The target is a bacterial antibiotic biosynthesis monooxygenase.

Target sequence: MPVFRLTEFTSRDMSKMVEFAETIREEVAAAGAEFIDVISVGEGKGIVIAKYATQAKMEAATEINKAAFGKMIAAGIVDSDSIRGQSGEITFSF

Starting antibody Fv, numbered sequentially along each chain: VH: QVQLVQSGAEVKKPGASVKVSCKASGYTFTDYAMHWVRQAPGQGLEWMGYIDPDDGETKYNEKFKGKATMTSDTSASTAYMELSSLRSDDTAVYYCARGIDFGWGGLAYWGQGTTVTVSS VL: DIVMTQSPSTLSASVGDRVTITCKASQSELGFNAWYQQKPGKAPKLLISDVTTLQSGVPSRFSGSGSGTEFTLTISSLQPDDFATYFCQQLYNGLYTFGQGTKLEIK

In silico complex, binder last:
């Protein structure tokens, strides 16, 4: 059963976040998600949307995802206090 | 509900091997990693590794590489952990465990444990 | 490698006491700390995941807190059923690491 992970965050500079994200593309690709997208929802807020084939694959991606956020926090791009995650199974698909 | 039932206690001599089983029920076996945790007598918990039953991928604590081999049989909803070249310090209770629903890092469901005793 | 150090190693307390168990990691982490209770001859029981999230069926007198390298399990009013060994656990660098345990004994 596929699972989604949604991670909300706030960035002081979304353009720098995008530039930084490009530098870690290969590291993040190793996380094993079917896809990972980052969307901007305005006022410096963003959401990381990741889909995994199973819960086990999402659990295995934990280290890589934490390291990626840790680098952005250390670079001053993401506010550590703003990070909130949730996950769930697909209940319905059109 | 989620249930993990392990194979019975084993008594082995040094140099032998042992294979512990963990039969899962109450969830889709291939959706969750199966973890193994060891507890030596009077000691704390040690994480040994996990197997992803969906593709057979494993991750081991470096301490147990070469000692433990984790496998699974998806048709039987059963995970296995084999210990080779047993020594007396391999005497412990071995647990299988599964992570929390839709979460990170916590092991919510545990087998009853399998005692492996290695003595001459 | 990360080292998880619990304190105290043994805690003697009375029913009704407020008790606090501390777990210190050798390196900082982003929020994956869990607490387990274990009674003799039984498998561990997950109490708290993700630093503060109380598991279903766990009494509300249990709570977790912390950030960075230091995490705390608190029992607000100790009950007879709470005398057990408690373990913290953290996920770091792909490894599930347990603290050495805290034995909570009746005074």

All structures and binding outcomes here are computed predictions, not laboratory measurements.

Heavy F102, in CDR-H3, rests against target V3, S87, G88 and E89, and its backbone hydrogen-bonds to S87. What does F102P do?

Prediction: The variant underperforms the starting design in silico by a wide margin, with no reliable placement on the target. Proline restricts the backbone and lacks an amide hydrogen, which may disrupt this loop. The start remains the reference, the design on which trials are built and judged.

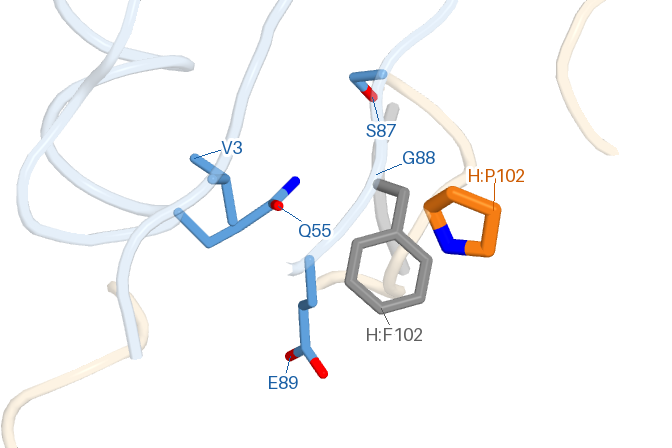
Heavy F102P with target V3, Q55, S87, G88 and E89 (old side chain gray, new orange, target blue). Only one of the repeated predictions is pictured each time, with dashes for its possible hydrogen bonds; only those that persist from model to model count as bonds in the text.

Heavy A33, in CDR-H1, only grazes target A56 and E59. How does A33L fare?

Prediction: It outperforms the reference in silico and is carried forward. Leucine lies against target A56, E59 and A60, while heavy H35 gains a hydrogen bond to E59. The longer nonpolar side chain probably fills spare room beside this helix.

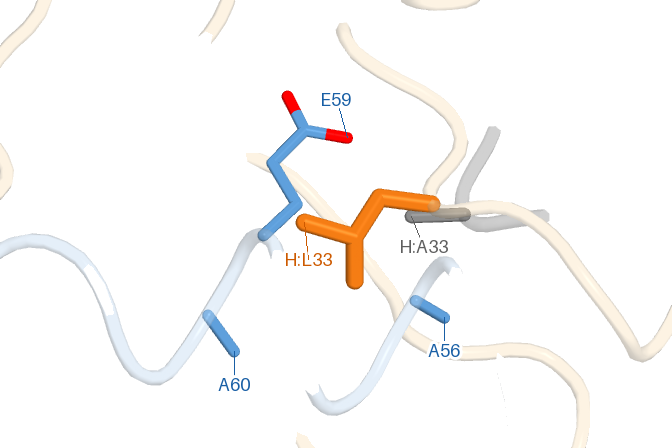
Heavy A33L with target A56, E59 and A60.

Light L91, in CDR-L3, sits against target T62. What follows from L91N?

Prediction: The two designs are about level in silico, so leucine stays. The asparagine's backbone hydrogen-bonds to target K66, while heavy W104 loses contact with that lysine. The gain and loss may cancel.

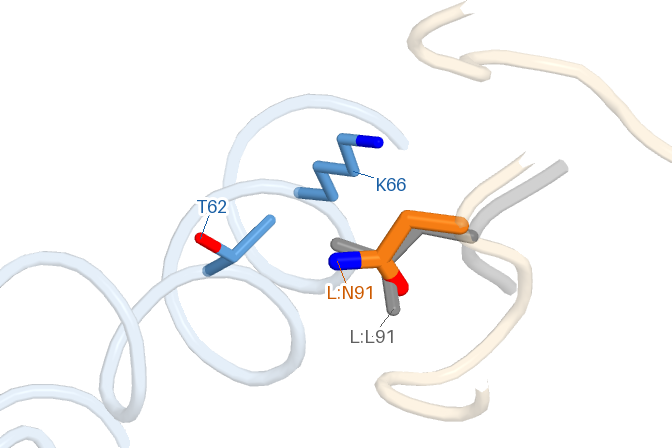
Light L91N with target T62 and K66.

Heavy L33 lies against target A56, E59 and A60. What happens with L33W?

Prediction: In silico, the variant greatly underperforms, and the reference stands. No trustworthy pose emerges, but tryptophan's rigid rings are plausibly too bulky for a space that accommodates leucine.

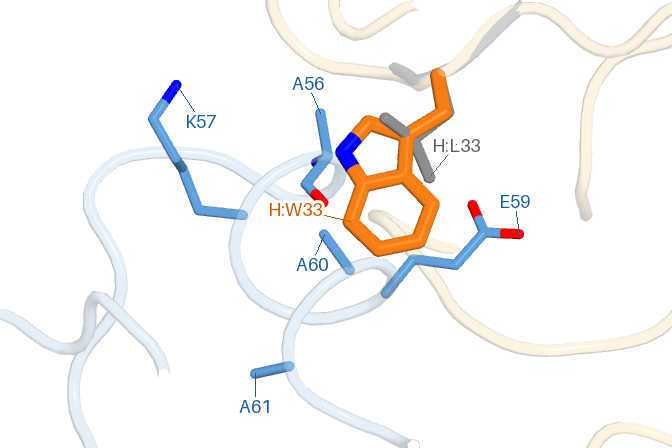
Heavy L33W laid onto the reference pose, with target A56, K57, E59, A60 and A61.

Light F32, in CDR-L1, leans on target K66. How does F32P compare?

Prediction: This replacement underperforms severely in silico and is dropped. The complex is too uncertain to read contacts from. Proline may distort the loop, besides removing the surface that met the lysine.

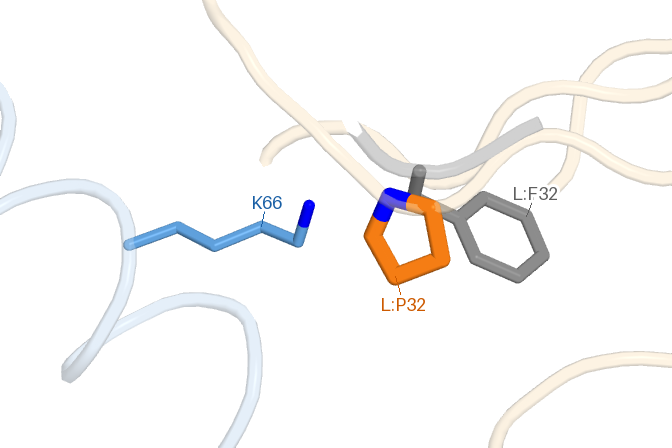
Light F32P laid onto the reference pose, with target K66.

Heavy D31 touches target M1 and hydrogen-bonds to its backbone, while also making backbone-to-backbone bonds with target Q55 and A56. What comes of D31L?

Prediction: It heavily underperforms the reference in silico, leaving no dependable pose, and aspartate is retained. A leucine side chain cannot hydrogen-bond, so losing the polar link to target M1 is a likely cause.

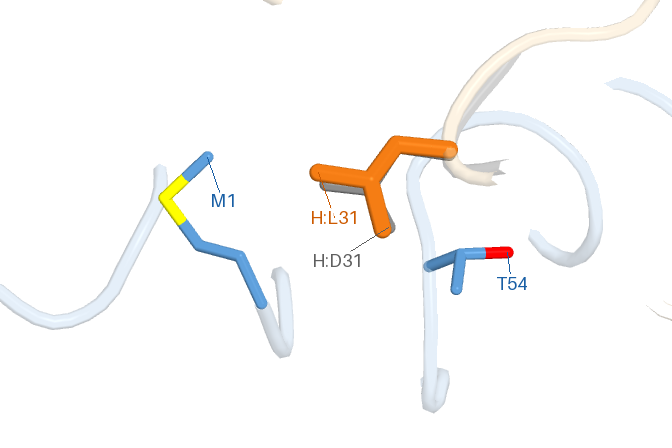
Heavy D31L with target M1 and T54.

Heavy D52, like its CDR-H2 neighbours D54 and D55, forms a salt bridge with target K57. What does D52Q change?

Prediction: The variant underperforms in silico and is set aside. Glutamine still reaches target K57, but through a hydrogen bond. The lysine appears to prefer a negative partner here to a neutral one.

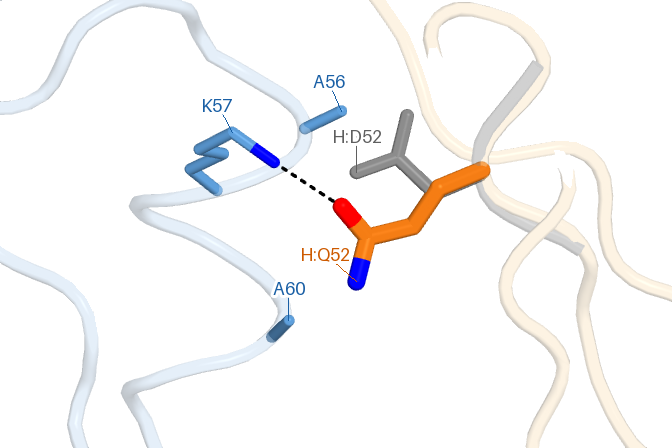
Heavy D52Q with target A56, K57 and A60.

Heavy F102 covers target V3, S87, G88 and E89, its backbone now bonded to Q55, and light F32 touches target K66. How does heavy F102S/light F32E perform?

Prediction: Together the replacements outperform the reference in silico, and both are kept. Heavy S102 hydrogen-bonds to target S87, including its backbone. Light E32 stays against target K66 and forms salt bridges with it and R5. Heavy G103 gains backbone bonds to target Q55 and S87, heavy I100 loses its bond to Q55, and heavy W104 trades target K66 for M58. Better charge pairing and a resettled CDR-H3 could both help, but this trial cannot separate them.

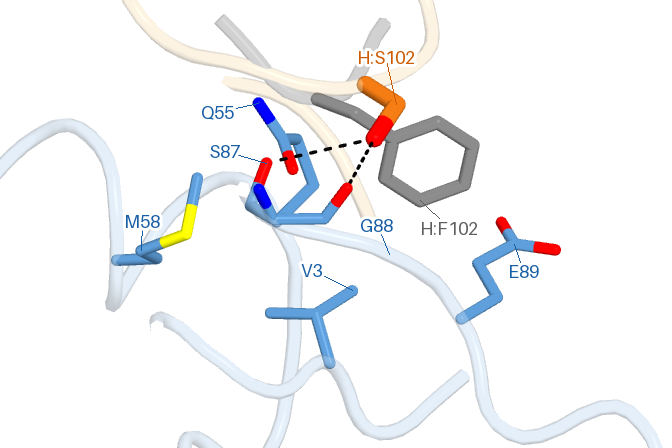
Heavy F102S with target V3, Q55, M58, S87, G88 and E89.

Light E29 makes a salt bridge with target K66. What is the effect of E29D?

Prediction: Little changes in silico, and glutamate stays. The shorter aspartate has no lasting contact with the target, and heavy W104 parts from target M58 and S87. The bridge seems dispensable, perhaps because light E32 also pairs with that lysine.

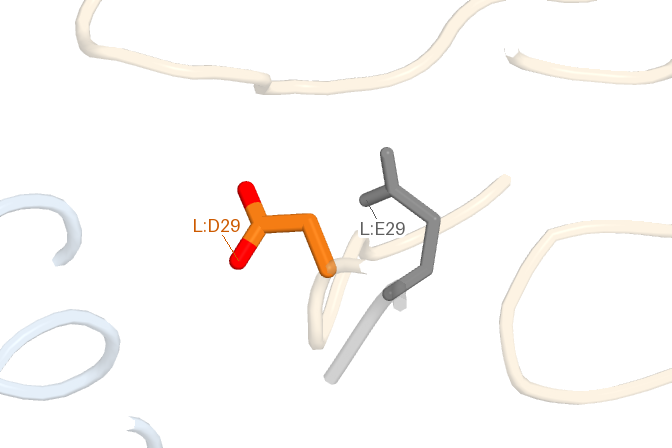
Light E29D, with the old binder laid onto the new pose and no target residue close enough to draw.

Heavy W104 spreads across target R5, M58, G85, Q86 and S87. Where does W104D leave the design?

Prediction: It roughly ties with the reference in silico and is not adopted. Aspartate merely brushes target T62. Heavy D31 gains contact with target T54, heavy I100 bonds to target Q55, and heavy S102 swaps its bond to the target S87 backbone for one to R5. Heavy Y50 and K59 lose target A60 and E63, respectively. The new contacts may offset the losses, suggesting that the large ring is not essential.

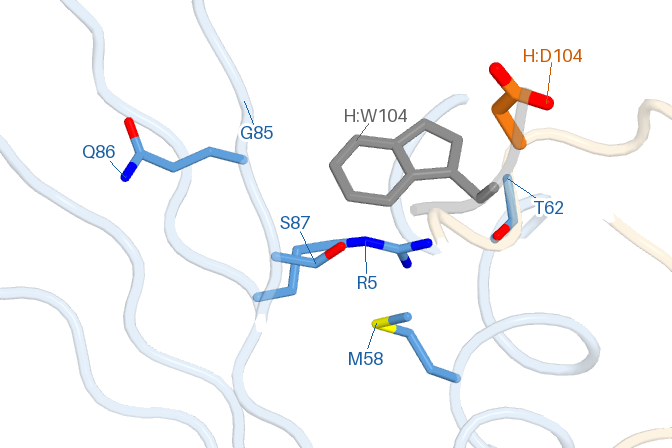
Heavy W104D with target R5, M58, T62, G85, Q86 and S87.

Heavy Y50, in CDR-H2, rests on target A60. How does Y50F do?

Prediction: The result is essentially unchanged in silico, so tyrosine remains. Phenylalanine keeps the same contact, and heavy W104 picks up target T62. The hydroxyl apparently adds little.

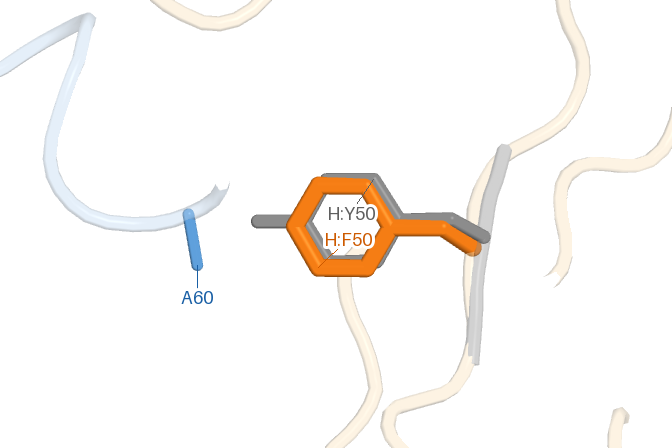
Heavy Y50F with target A60.

Heavy Y32 presses against target Q55. What does Y32S bring?

Prediction: Serine underperforms tyrosine in silico, and the reference holds. It only skims target Q55 and A56. Backbone bonding to Q55 shifts from heavy G103 to I100 and D101, heavy W104 leaves target M58 and G85, and heavy D31 approaches the like-charged target E89. Losing the ring's broad contact probably accounts for part of the decline.

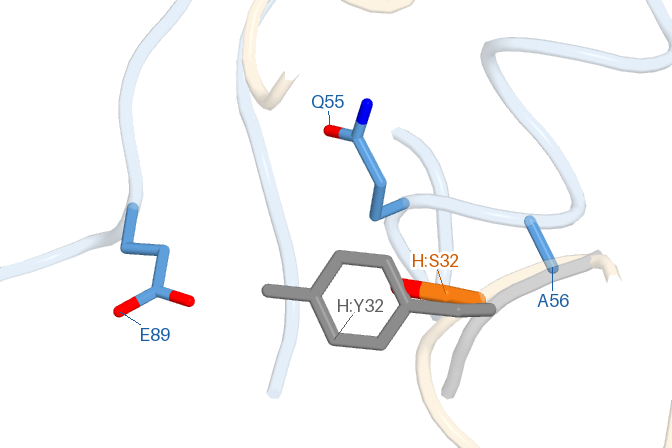
Heavy Y32S with target Q55, A56 and E89.

Light Y92, in CDR-L3, makes glancing contact with target K66. What results from Y92D?

Prediction: The variant is on a par with the reference in silico and is not kept. Aspartate also hardly reaches the lysine and forms no salt bridge, which may be why its charge brings no benefit.

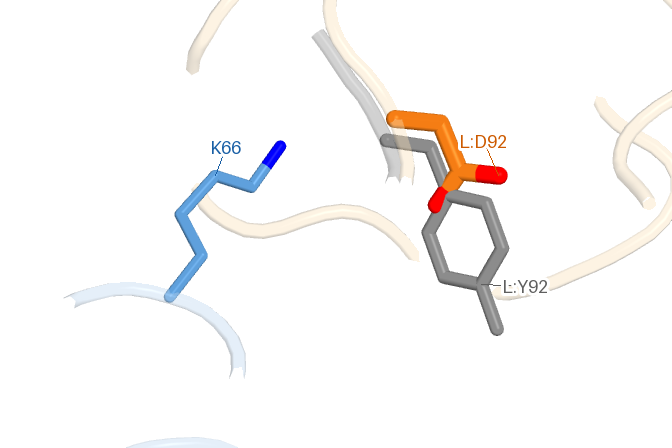
Light Y92D with target K66.

With light Y92 still just brushing target K66, what about Y92Q?

Prediction: Again there is little difference in silico, and tyrosine stays. Glutamine finds no consistent partner, and heavy W104 loses target M58, Q86 and S87. Light position 92 looks peripheral to the interface.

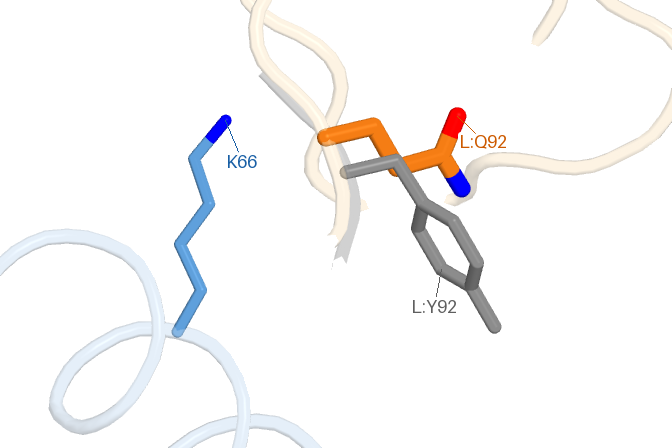
Light Y92Q with target K66.

Heavy S102 hydrogen-bonds to the side chain and backbone of target S87. How does S102G fare?

Prediction: Glycine outperforms serine in silico, giving a new reference. Its backbone bonds to target Q55 in place of heavy G103, and heavy W104 gains contact with target E59 and a backbone bond to T62. Meanwhile heavy Y50 and K59 lose target A60 and E63, and heavy D31 nears target E89. Glycine's flexibility may let the loop settle against the helix, though these mixed changes do not clearly explain the gain.

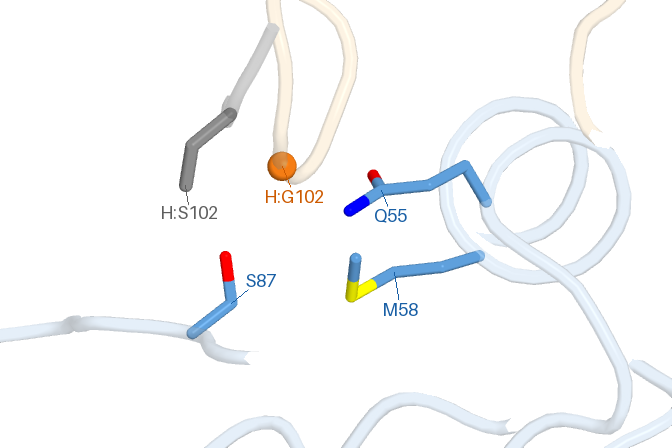
Heavy S102G, with the old binder laid onto the new pose, beside target Q55, M58 and S87.

Heavy L33 meets target A56, E59 and A60, and the backbone of heavy G102 bonds to target Q55. What does heavy L33Y/G102F do?

Prediction: The pair underperforms sharply in silico, yields no credible pose and is discarded. Tyrosine may crowd the helix, as suspected for tryptophan, and phenylalanine may hinder CDR-H3, although earlier references accommodated it. Neither replacement can be blamed alone.

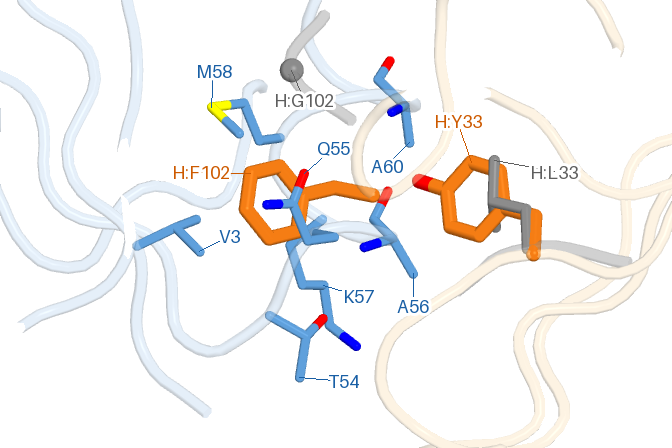
Heavy L33Y/G102F laid onto the reference pose, with target V3, T54 to M58, and A60.

The best design overall carries heavy A33L/F102G and light F32E. It far outperforms the start in silico, and its interface is predicted with confidence.

Final sequence: VH: QVQLVQSGAEVKKPGASVKVSCKASGYTFTDYLMHWVRQAPGQGLEWMGYIDPDDGETKYNEKFKGKATMTSDTSASTAYMELSSLRSDDTAVYYCARGIDGGWGGLAYWGQGTTVTVSS VL: DIVMTQSPSTLSASVGDRVTITCKASQSELGENAWYQQKPGKAPKLLISDVTTLQSGVPSRFSGSGSGTEFTLTISSLQPDDFATYFCQQLYNGLYTFGQGTKLEIK

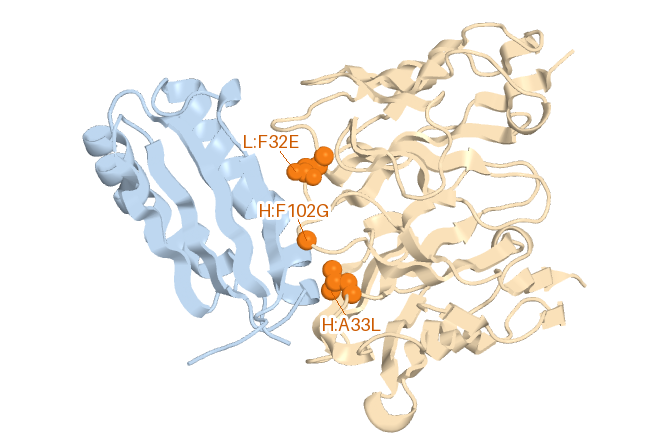
The whole final complex, target pale blue and binder pale orange, with side chains that differ from the start as orange spheres.

What does this target want from a binder?

The predictions favor an interface centred on the helical stretch from target Q55 to K66. On the heavy chain, they favor aspartate at 31 to bond with target M1, tyrosine at 32 against target Q55, and a medium-sized nonpolar residue, leucine, at 33 beside target A56, E59 and A60. Heavy 52 does better with a negative charge, joining D54 and D55 around target K57. At heavy 102, glycine does best among the residues tried.

On the light chain, the backbones of L30 and L91 bond to target K66, and those of N93 and G94 to target E63. Light E32 lies against target K66, but it was introduced only as part of a pair, and its salt bridges are absent from the final model. Light 29, 91 and 92 and heavy 50 and 104 tolerate the replacements tried.

The predictions argue against proline at heavy 102 or light 32, a bulky aromatic at heavy 33, removing the acid at heavy 31 or 52, and shrinking heavy Y32 to serine.